# Antibody mutations against Orenia hemerythrin

Target, hemerythrin from Orenia: MFIKWADDFNIGIELIDRQHQEIFRQTNNFLKKLEKNKDNREKSTETVEHLFYFLSDYFVTHFNDEEELQLKYKYPKYERHKEIHQNFIRKINKIKYEFFDEEESIDELVEIITDKIMEWLINHIAEEDTKISEYIKTHDIK

Starting antibody Fv: VH: QVQLQQSGPELVRPGVSVKISCKGSGYTFTDLIMHWVKQSHAESLEWIGVIIPSFDYINYNQKFKDKATMTVDISSSTAYLELARLTSEDSAIYYCARPRGANGAFAYWGQGTLVTVSS VL: DIVMTQTPKFLLVSAGDKVTITCKASQSIDQFITWYQQKPGQSPKLLIYYASKRHTGVPDRFTGSGYGTDFTFTISTVQAEDLAVYFCQQVLMTPYTFGGGTKVEIK

Backbone model:
């Protein structure tokens, strides 16, 4: 299973677009590894564990870069956007913790990645990140 | 039986670099997630960063971005921390550490490497 | 960065006393706090994770509690071997910041 990047997800800020694409690329790379290792439960579990460590850390880095950009251009909804980011980081870390407290099937973990993490990201880009790009273009301070 | 064995103490002059090693043993998965922590005084612990080799991913605490370089040699199960342009403020004990499972808590710590920068 | 304010900095207690250490986070970290013990000359050792979960082999006298910004670590009946510095750490968002430490001495 692959999570398809669409050109419509680009918001027009090179750093941020590159980071969004990297999340897709790395997620797809590990979905391939997970399928390859589906007959080895220990190895599949470690593959998913490492993906969640990467996602939880990389999203923080990504959100920090977005928030720095918002501060640079004095984006008026900075505090609200930061709160959205923090809530998502809490969600990822809660999922990460719960994975090891319960016997989750690999199929359930794939559904969590696609339906709770990557779908959130796609919707966040469309609904929130594009507004940052639009604001910067109309308020470009020289 | 996870064990992290660090290289021995370093006494160095200001301006040079030092490279600390952390060799892992006692686990079946060779892909190393490794954190590094600085202890300047008994009550001062600072997170330096994390390296996740399977993703070609490194994240530095911004405070250490221009000071520290983390690398890993997968074949020898060894993580490295290099500290550049040392000053007296870099004198500290440096630890490698890694979590057990997904809980984010550092269950395994190296014994520490004392770095002393002489004036 | 999330600031972890740990109090008190120093405790001098008798064997058998109850020890209480608090950490306050500068923003909510839910339950993503970890507690370590560092005895003299040793590396930190994990005691409590996810605010209240004891690591394997940790005695029942060590407990943790809290949610959001305010967290408590307790030694119900302190023993001589509990002489150490205790640290909290938030593990929600990088950089994974530590509290300033609490030195516990037994008289």

Every structure and binding outcome here was a computed prediction, with no affinity measurement behind it.

## Heavy CDR3 and target Tyr53

The first candidate carried heavy Pro99Leu (numbering runs sequentially along each chain). In the starting design, which served as the baseline, the proline rested against target Tyr53. The mutation was expected to leave affinity about unchanged. Leucine kept that contact and heavy Asn103 gained one with target Tyr97, but heavy Gly104 lost its backbone hydrogen bond to Tyr53. These changes may have cancelled out, and proline stayed.

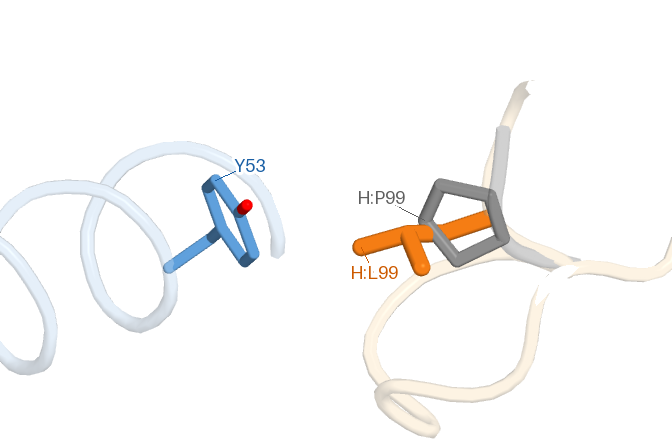
Heavy Pro99Leu beside target Tyr53, with the old side chain gray, the new one orange and target residues blue. Dashes in these pictures mark polar contacts in a single prediction; the description keeps to bonds found in a majority of the models.

Heavy Pro99Arg replaced the same proline against target Tyr53. This was expected to hurt binding severely. Arginine still reached Tyr53 but brought its positive charge near target Lys96, and the Gly104 hydrogen bond again disappeared. Since leucine had lost that bond harmlessly, charge repulsion was the likelier cause.

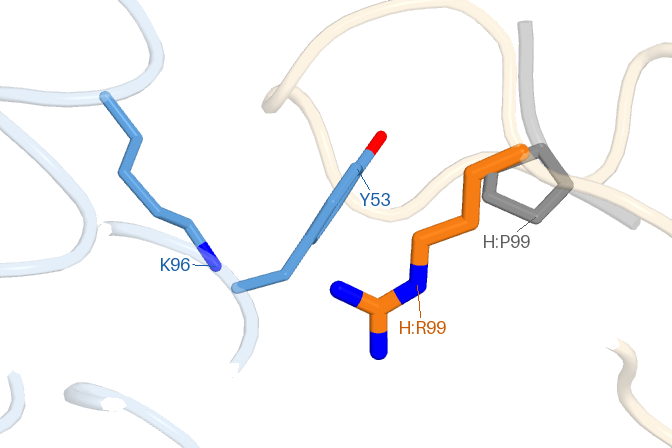
Heavy Pro99Arg with target Tyr53 and Lys96.

## Heavy CDR2 and the other loops

Next came heavy Ser54Gln + heavy Gly101Tyr + light Phe32Met. The serine had grazed target Lys33 and His50, the glycine backbone had hydrogen-bonded to target Tyr53, and the phenylalanine had lain against target Asn93 and Lys94. Together they were expected to reduce affinity sharply. No reliable binding pose emerged, so the cause remained uncertain. A bulky ring may have crowded the glycine's site, or methionine may have poorly replaced a flat aromatic surface.

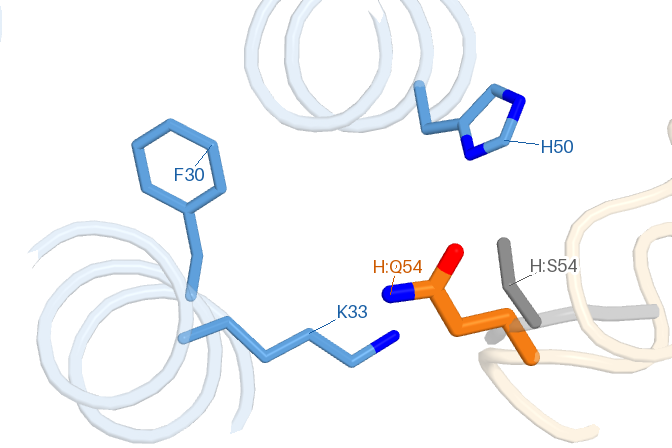
Heavy Ser54Gln near target Phe30, Lys33 and His50.

Another candidate combined heavy Leu32Ile + Ser54Asp + Asn103Arg. Leu32 had no consistent target contact, Ser54 only brushed target Lys33 and His50, and Asn103 sat at the fringe of target Tyr53 and Tyr97. The set was expected to enhance affinity and became the baseline.

Asp54 formed a salt bridge with Lys33 and a hydrogen bond to His50. Arg103 lay against Tyr97 and paired with target Asp101, while Ile32 stayed out of contact. Heavy His35 took up hydrogen bonding to Tyr53 as heavy Gly101 and Gly104 let go. Matching charges at two marginal positions plausibly explained the gain, though neither mutation was tested alone.

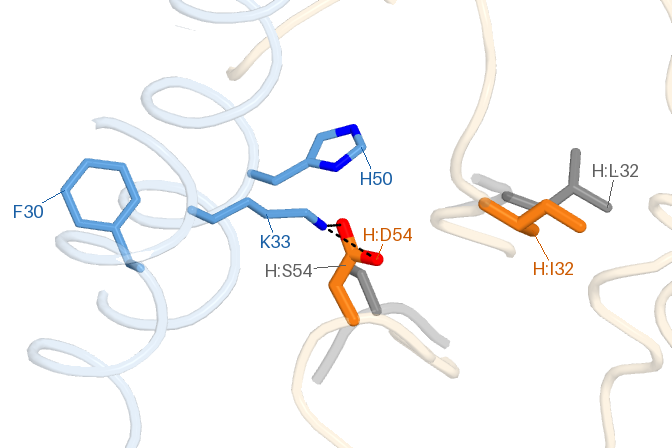
Heavy Ser54Asp and Leu32Ile, with target Phe30, Lys33 and His50.

Heavy Val50Gln + heavy Gly101Ser + light Tyr50Asp + light Met93Ile followed. Val50 had been marginally in contact with target Asp57, and Gly101 with target Glu49 and Tyr53. Light Tyr50 had lain against target Tyr97 and hydrogen-bonded to target Glu98, while Met93 had touched target Val60 and Ile89. A large drop in affinity was expected, and the complex could not be modelled with confidence. Trading an aromatic ring for a negative charge beside Glu98 was one possible cause.

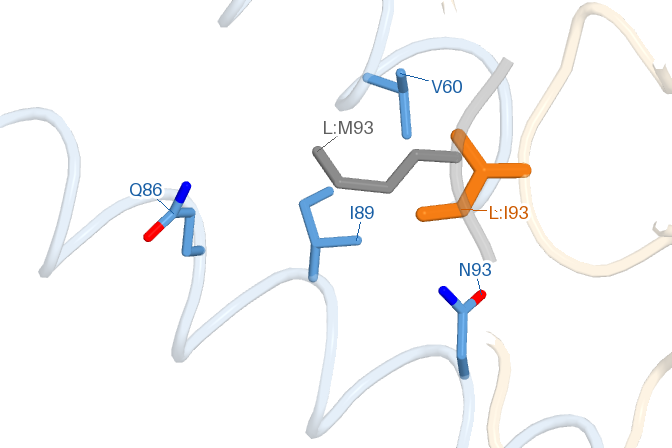
Light Met93Ile with target Val60, Gln86, Ile89 and Asn93.

The next set was heavy Asp31Phe + heavy Asp54Glu + light Gln31His + light Val91Gln. Asp31 had touched target His50 near the like-charged target Glu46, and Asp54 had bonded to target Lys33 and His50. Gln31 had no stable contact, and Val91 skimmed target Asn93 and Tyr97. This combination was expected to hurt.

Phe31 kept the His50 contact without the charge conflict, and the light mutations added no contacts. Glu54 retained the salt bridge and reached target Phe30 but lost the His50 hydrogen bond, while heavy Ala102 slipped off target Lys96. The shorter aspartate may have fitted better, although the blame could not be assigned to one mutation.

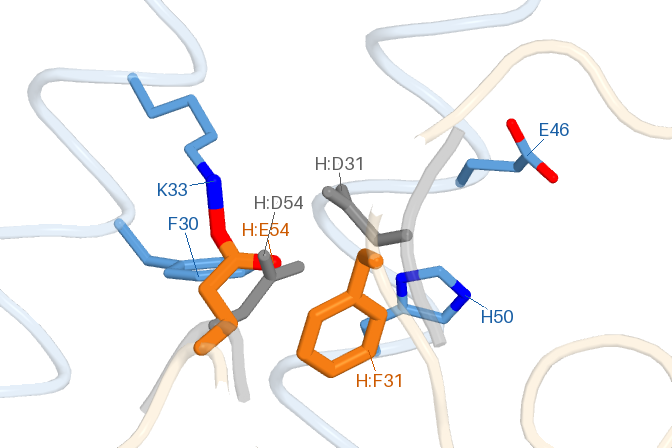
Heavy Asp54Glu and Asp31Phe with target Phe30, Lys33, Glu46 and His50.

## Around target Tyr97

Heavy Ala105Asp changed a CDR3 residue that only just reached target Tyr97. It was expected to help, and it was carried forward. Asp105 hydrogen-bonded to Tyr97, including a bond involving backbone. As the sole mutation, it earned the credit, probably because a short hydrogen-bond acceptor supplied what alanine's methyl group could not.

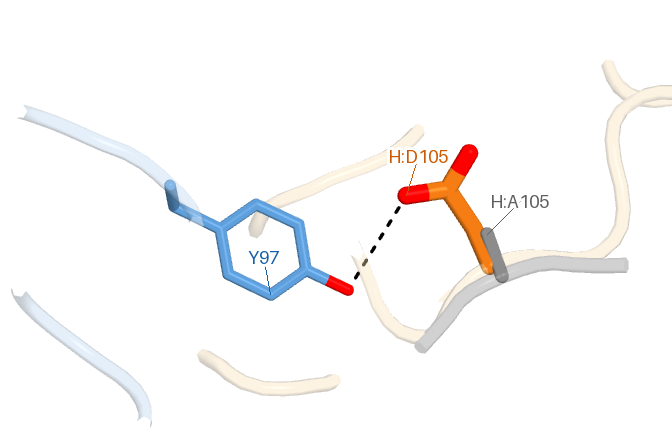
Heavy Ala105Asp beside target Tyr97.

Heavy Phe55Val + heavy Arg103Asp + light Tyr50Asp came next. Phe55 had nestled among target Gln26, His50, Leu51 and Phe54. Arg103 and light Tyr50 had both contacted target Tyr97, with the tyrosine also bonding to target Glu98. Affinity was expected to fall steeply, and no dependable pose was found. Valine may have underfilled the largely hydrophobic site, and the new aspartates may have been repelled by target Glu98 and Asp101.

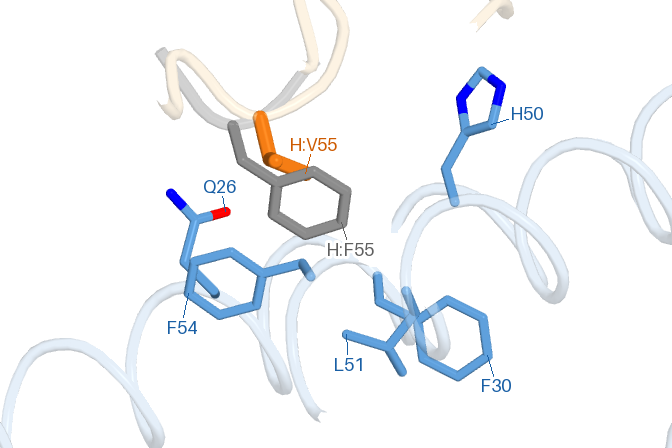
Heavy Phe55Val with target Gln26, Phe30, His50, Leu51 and Phe54.

## The CDR1 loops and other contacts

Heavy Thr30Asp altered a residue in glancing contact with target Lys43. It was expected to make little difference and was not kept. The aspartate merely brushed target Glu46 and formed no salt bridge, suggesting that this position was too peripheral to matter much.

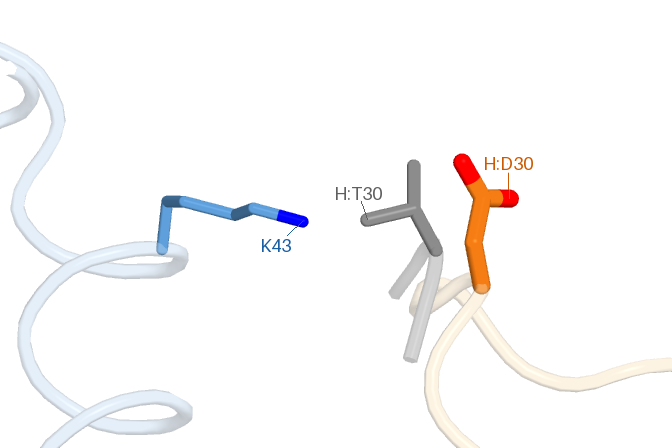
Heavy Thr30Asp near target Lys43.

In heavy Phe29Tyr + heavy Ala102Arg + light Tyr50Arg, the phenylalanine had no lasting target contact. The alanine had fitted against target Glu49, Lys96 and Phe100, and the tyrosine against target Tyr97 and Glu98. The trio was expected to hurt badly and gave no trustworthy pose. A long, positive side chain may not have suited the alanine's space beside Lys96. Light Tyr50 had now been replaced by either charge in poor candidates, hinting that its ring mattered, though other mutations always accompanied it.

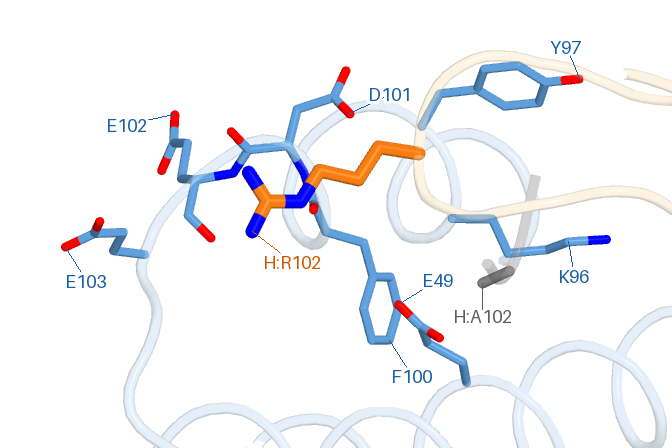
Heavy Ala102Arg overlaid on the baseline pose, with target residues including Glu49, Lys96 and Phe100.

Heavy Thr28Phe + heavy Phe29Tyr + light Asp30Leu + light Phe32Tyr changed both CDR1 loops. Neither heavy residue had held a regular target contact. Light Asp30 had formed a salt bridge with target Arg90, and light Phe32 had covered target Asn93, Lys94 and Tyr97. These mutations were expected to reduce affinity greatly. With no credible pose, the reason was unresolved, but leucine could not have kept the salt bridge.

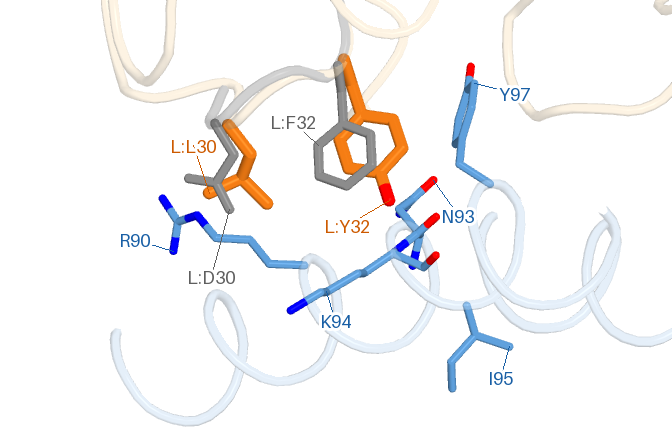
Light Phe32Tyr and Asp30Leu overlaid on the baseline pose, with target residues including Arg90, Asn93, Lys94 and Tyr97.

## The CDR3 loops and target Asp57

Heavy Arg103Tyr replaced the arginine lying against target Tyr97. Affinity was expected to hold roughly steady, so the baseline stood. The new ring contacted target Lys96, Tyr97 and Phe100 and hydrogen-bonded to target Asp101. However, heavy Asp105 lost its backbone hydrogen bond with Tyr97 and heavy Ile52 left target Phe54, possibly offsetting the gains.

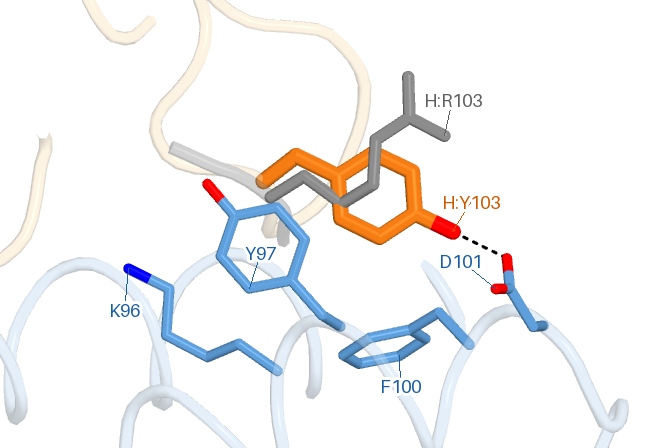
Heavy Arg103Tyr with target Lys96, Tyr97, Phe100 and Asp101.

The same mutation returned in heavy Arg103Tyr + light Met93Gln + light Thr94Ser + light Tyr96Phe. Arg103 had touched target Tyr97 and Met93 target Ile89. Thr94 and Tyr96 had both grazed target Asp57, with Thr94 also near target Val60. This candidate was expected to enhance affinity and became the baseline.

Tyr103 contacted target Lys96 and Tyr97 and bonded to target Asp101. Gln93 settled against Val60, Ser94 hydrogen-bonded to Asp57, and Phe96 remained marginal. Light Leu92 also gained a backbone hydrogen bond to target Asn93. Because Arg103Tyr alone had been neutral, the light CDR3 mutations probably supplied the benefit, by themselves or together with it.

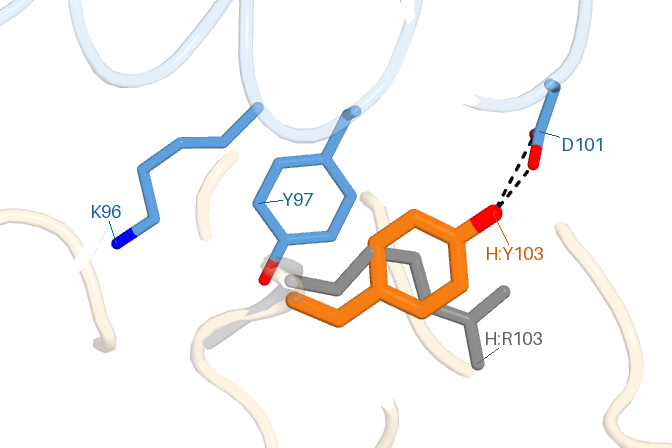
Heavy Arg103Tyr with target Lys96, Tyr97 and Asp101.

Heavy Tyr57His changed a CDR2 ring that had lain against target Phe54, Asp57 and Tyr58 and hydrogen-bonded to target Asp57 and Thr61. It was expected neither to help nor to hurt appreciably, and tyrosine was retained. Histidine lost the Thr61 bond but preserved the Asp57 bond and the aromatic contacts, so a smaller polar ring apparently sufficed.

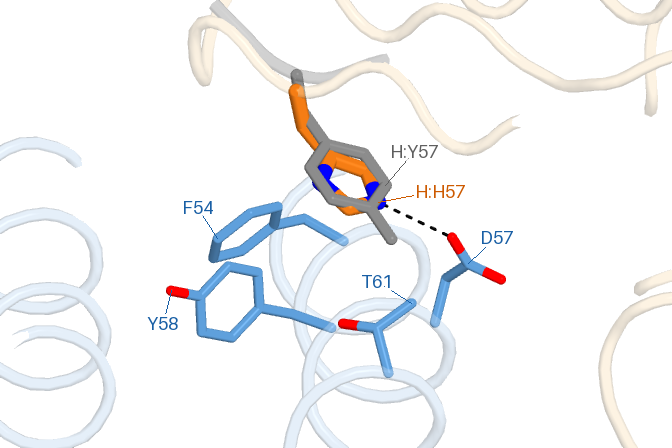
Heavy Tyr57His with target Phe54, Asp57, Tyr58 and Thr61.

## The whole interface

The best design carried heavy Leu32Ile + Ser54Asp + Asn103Tyr + Ala105Asp and light Met93Gln + Thr94Ser + Tyr96Phe. It had a confidently modelled interface and was expected to bind far better than the start.

Final sequence: VH: QVQLQQSGPELVRPGVSVKISCKGSGYTFTDIIMHWVKQSHAESLEWIGVIIPDFDYINYNQKFKDKATMTVDISSSTAYLELARLTSEDSAIYYCARPRGAYGDFAYWGQGTLVTVSS VL: DIVMTQTPKFLLVSAGDKVTITCKASQSIDQFITWYQQKPGQSPKLLIYYASKRHTGVPDRFTGSGYGTDFTFTISTVQAEDLAVYFCQQVLQSPFTFGGGTKVEIK

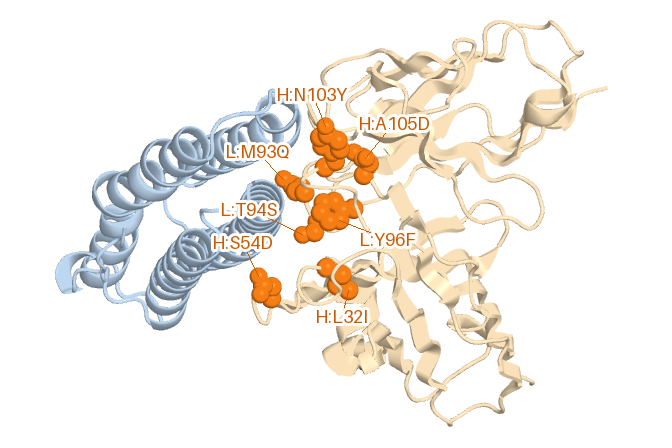
The final complex, with the target pale blue, the antibody pale orange and side chains that differ from the start as orange spheres.

The predictions favored hydrophobic and aromatic contacts along the target's helices. Heavy Ile33, His35 and Pro99 met target Tyr53, and heavy Phe55 and Tyr57 met target Phe54. Light Phe32, Tyr49 and Tyr50 gathered around target Tyr97. Leucine was tolerated at heavy 99, histidine at heavy 57, and either arginine or tyrosine at heavy 103.

They also favored short polar side chains with a partner in reach: heavy Asp54 for target Lys33, light Asp30 for target Arg90, light Ser94 for target Asp57, and heavy Asp105 for target Tyr97. Only the last was isolated as a gain.

The clearest thing to avoid was a positive charge at heavy 99, near target Lys96. On evidence from combined mutations only, the predictions also disfavored enlarging heavy Gly101 or Ala102, removing the light Asp30 charge, and replacing heavy Phe55, light Phe32 or light Tyr50.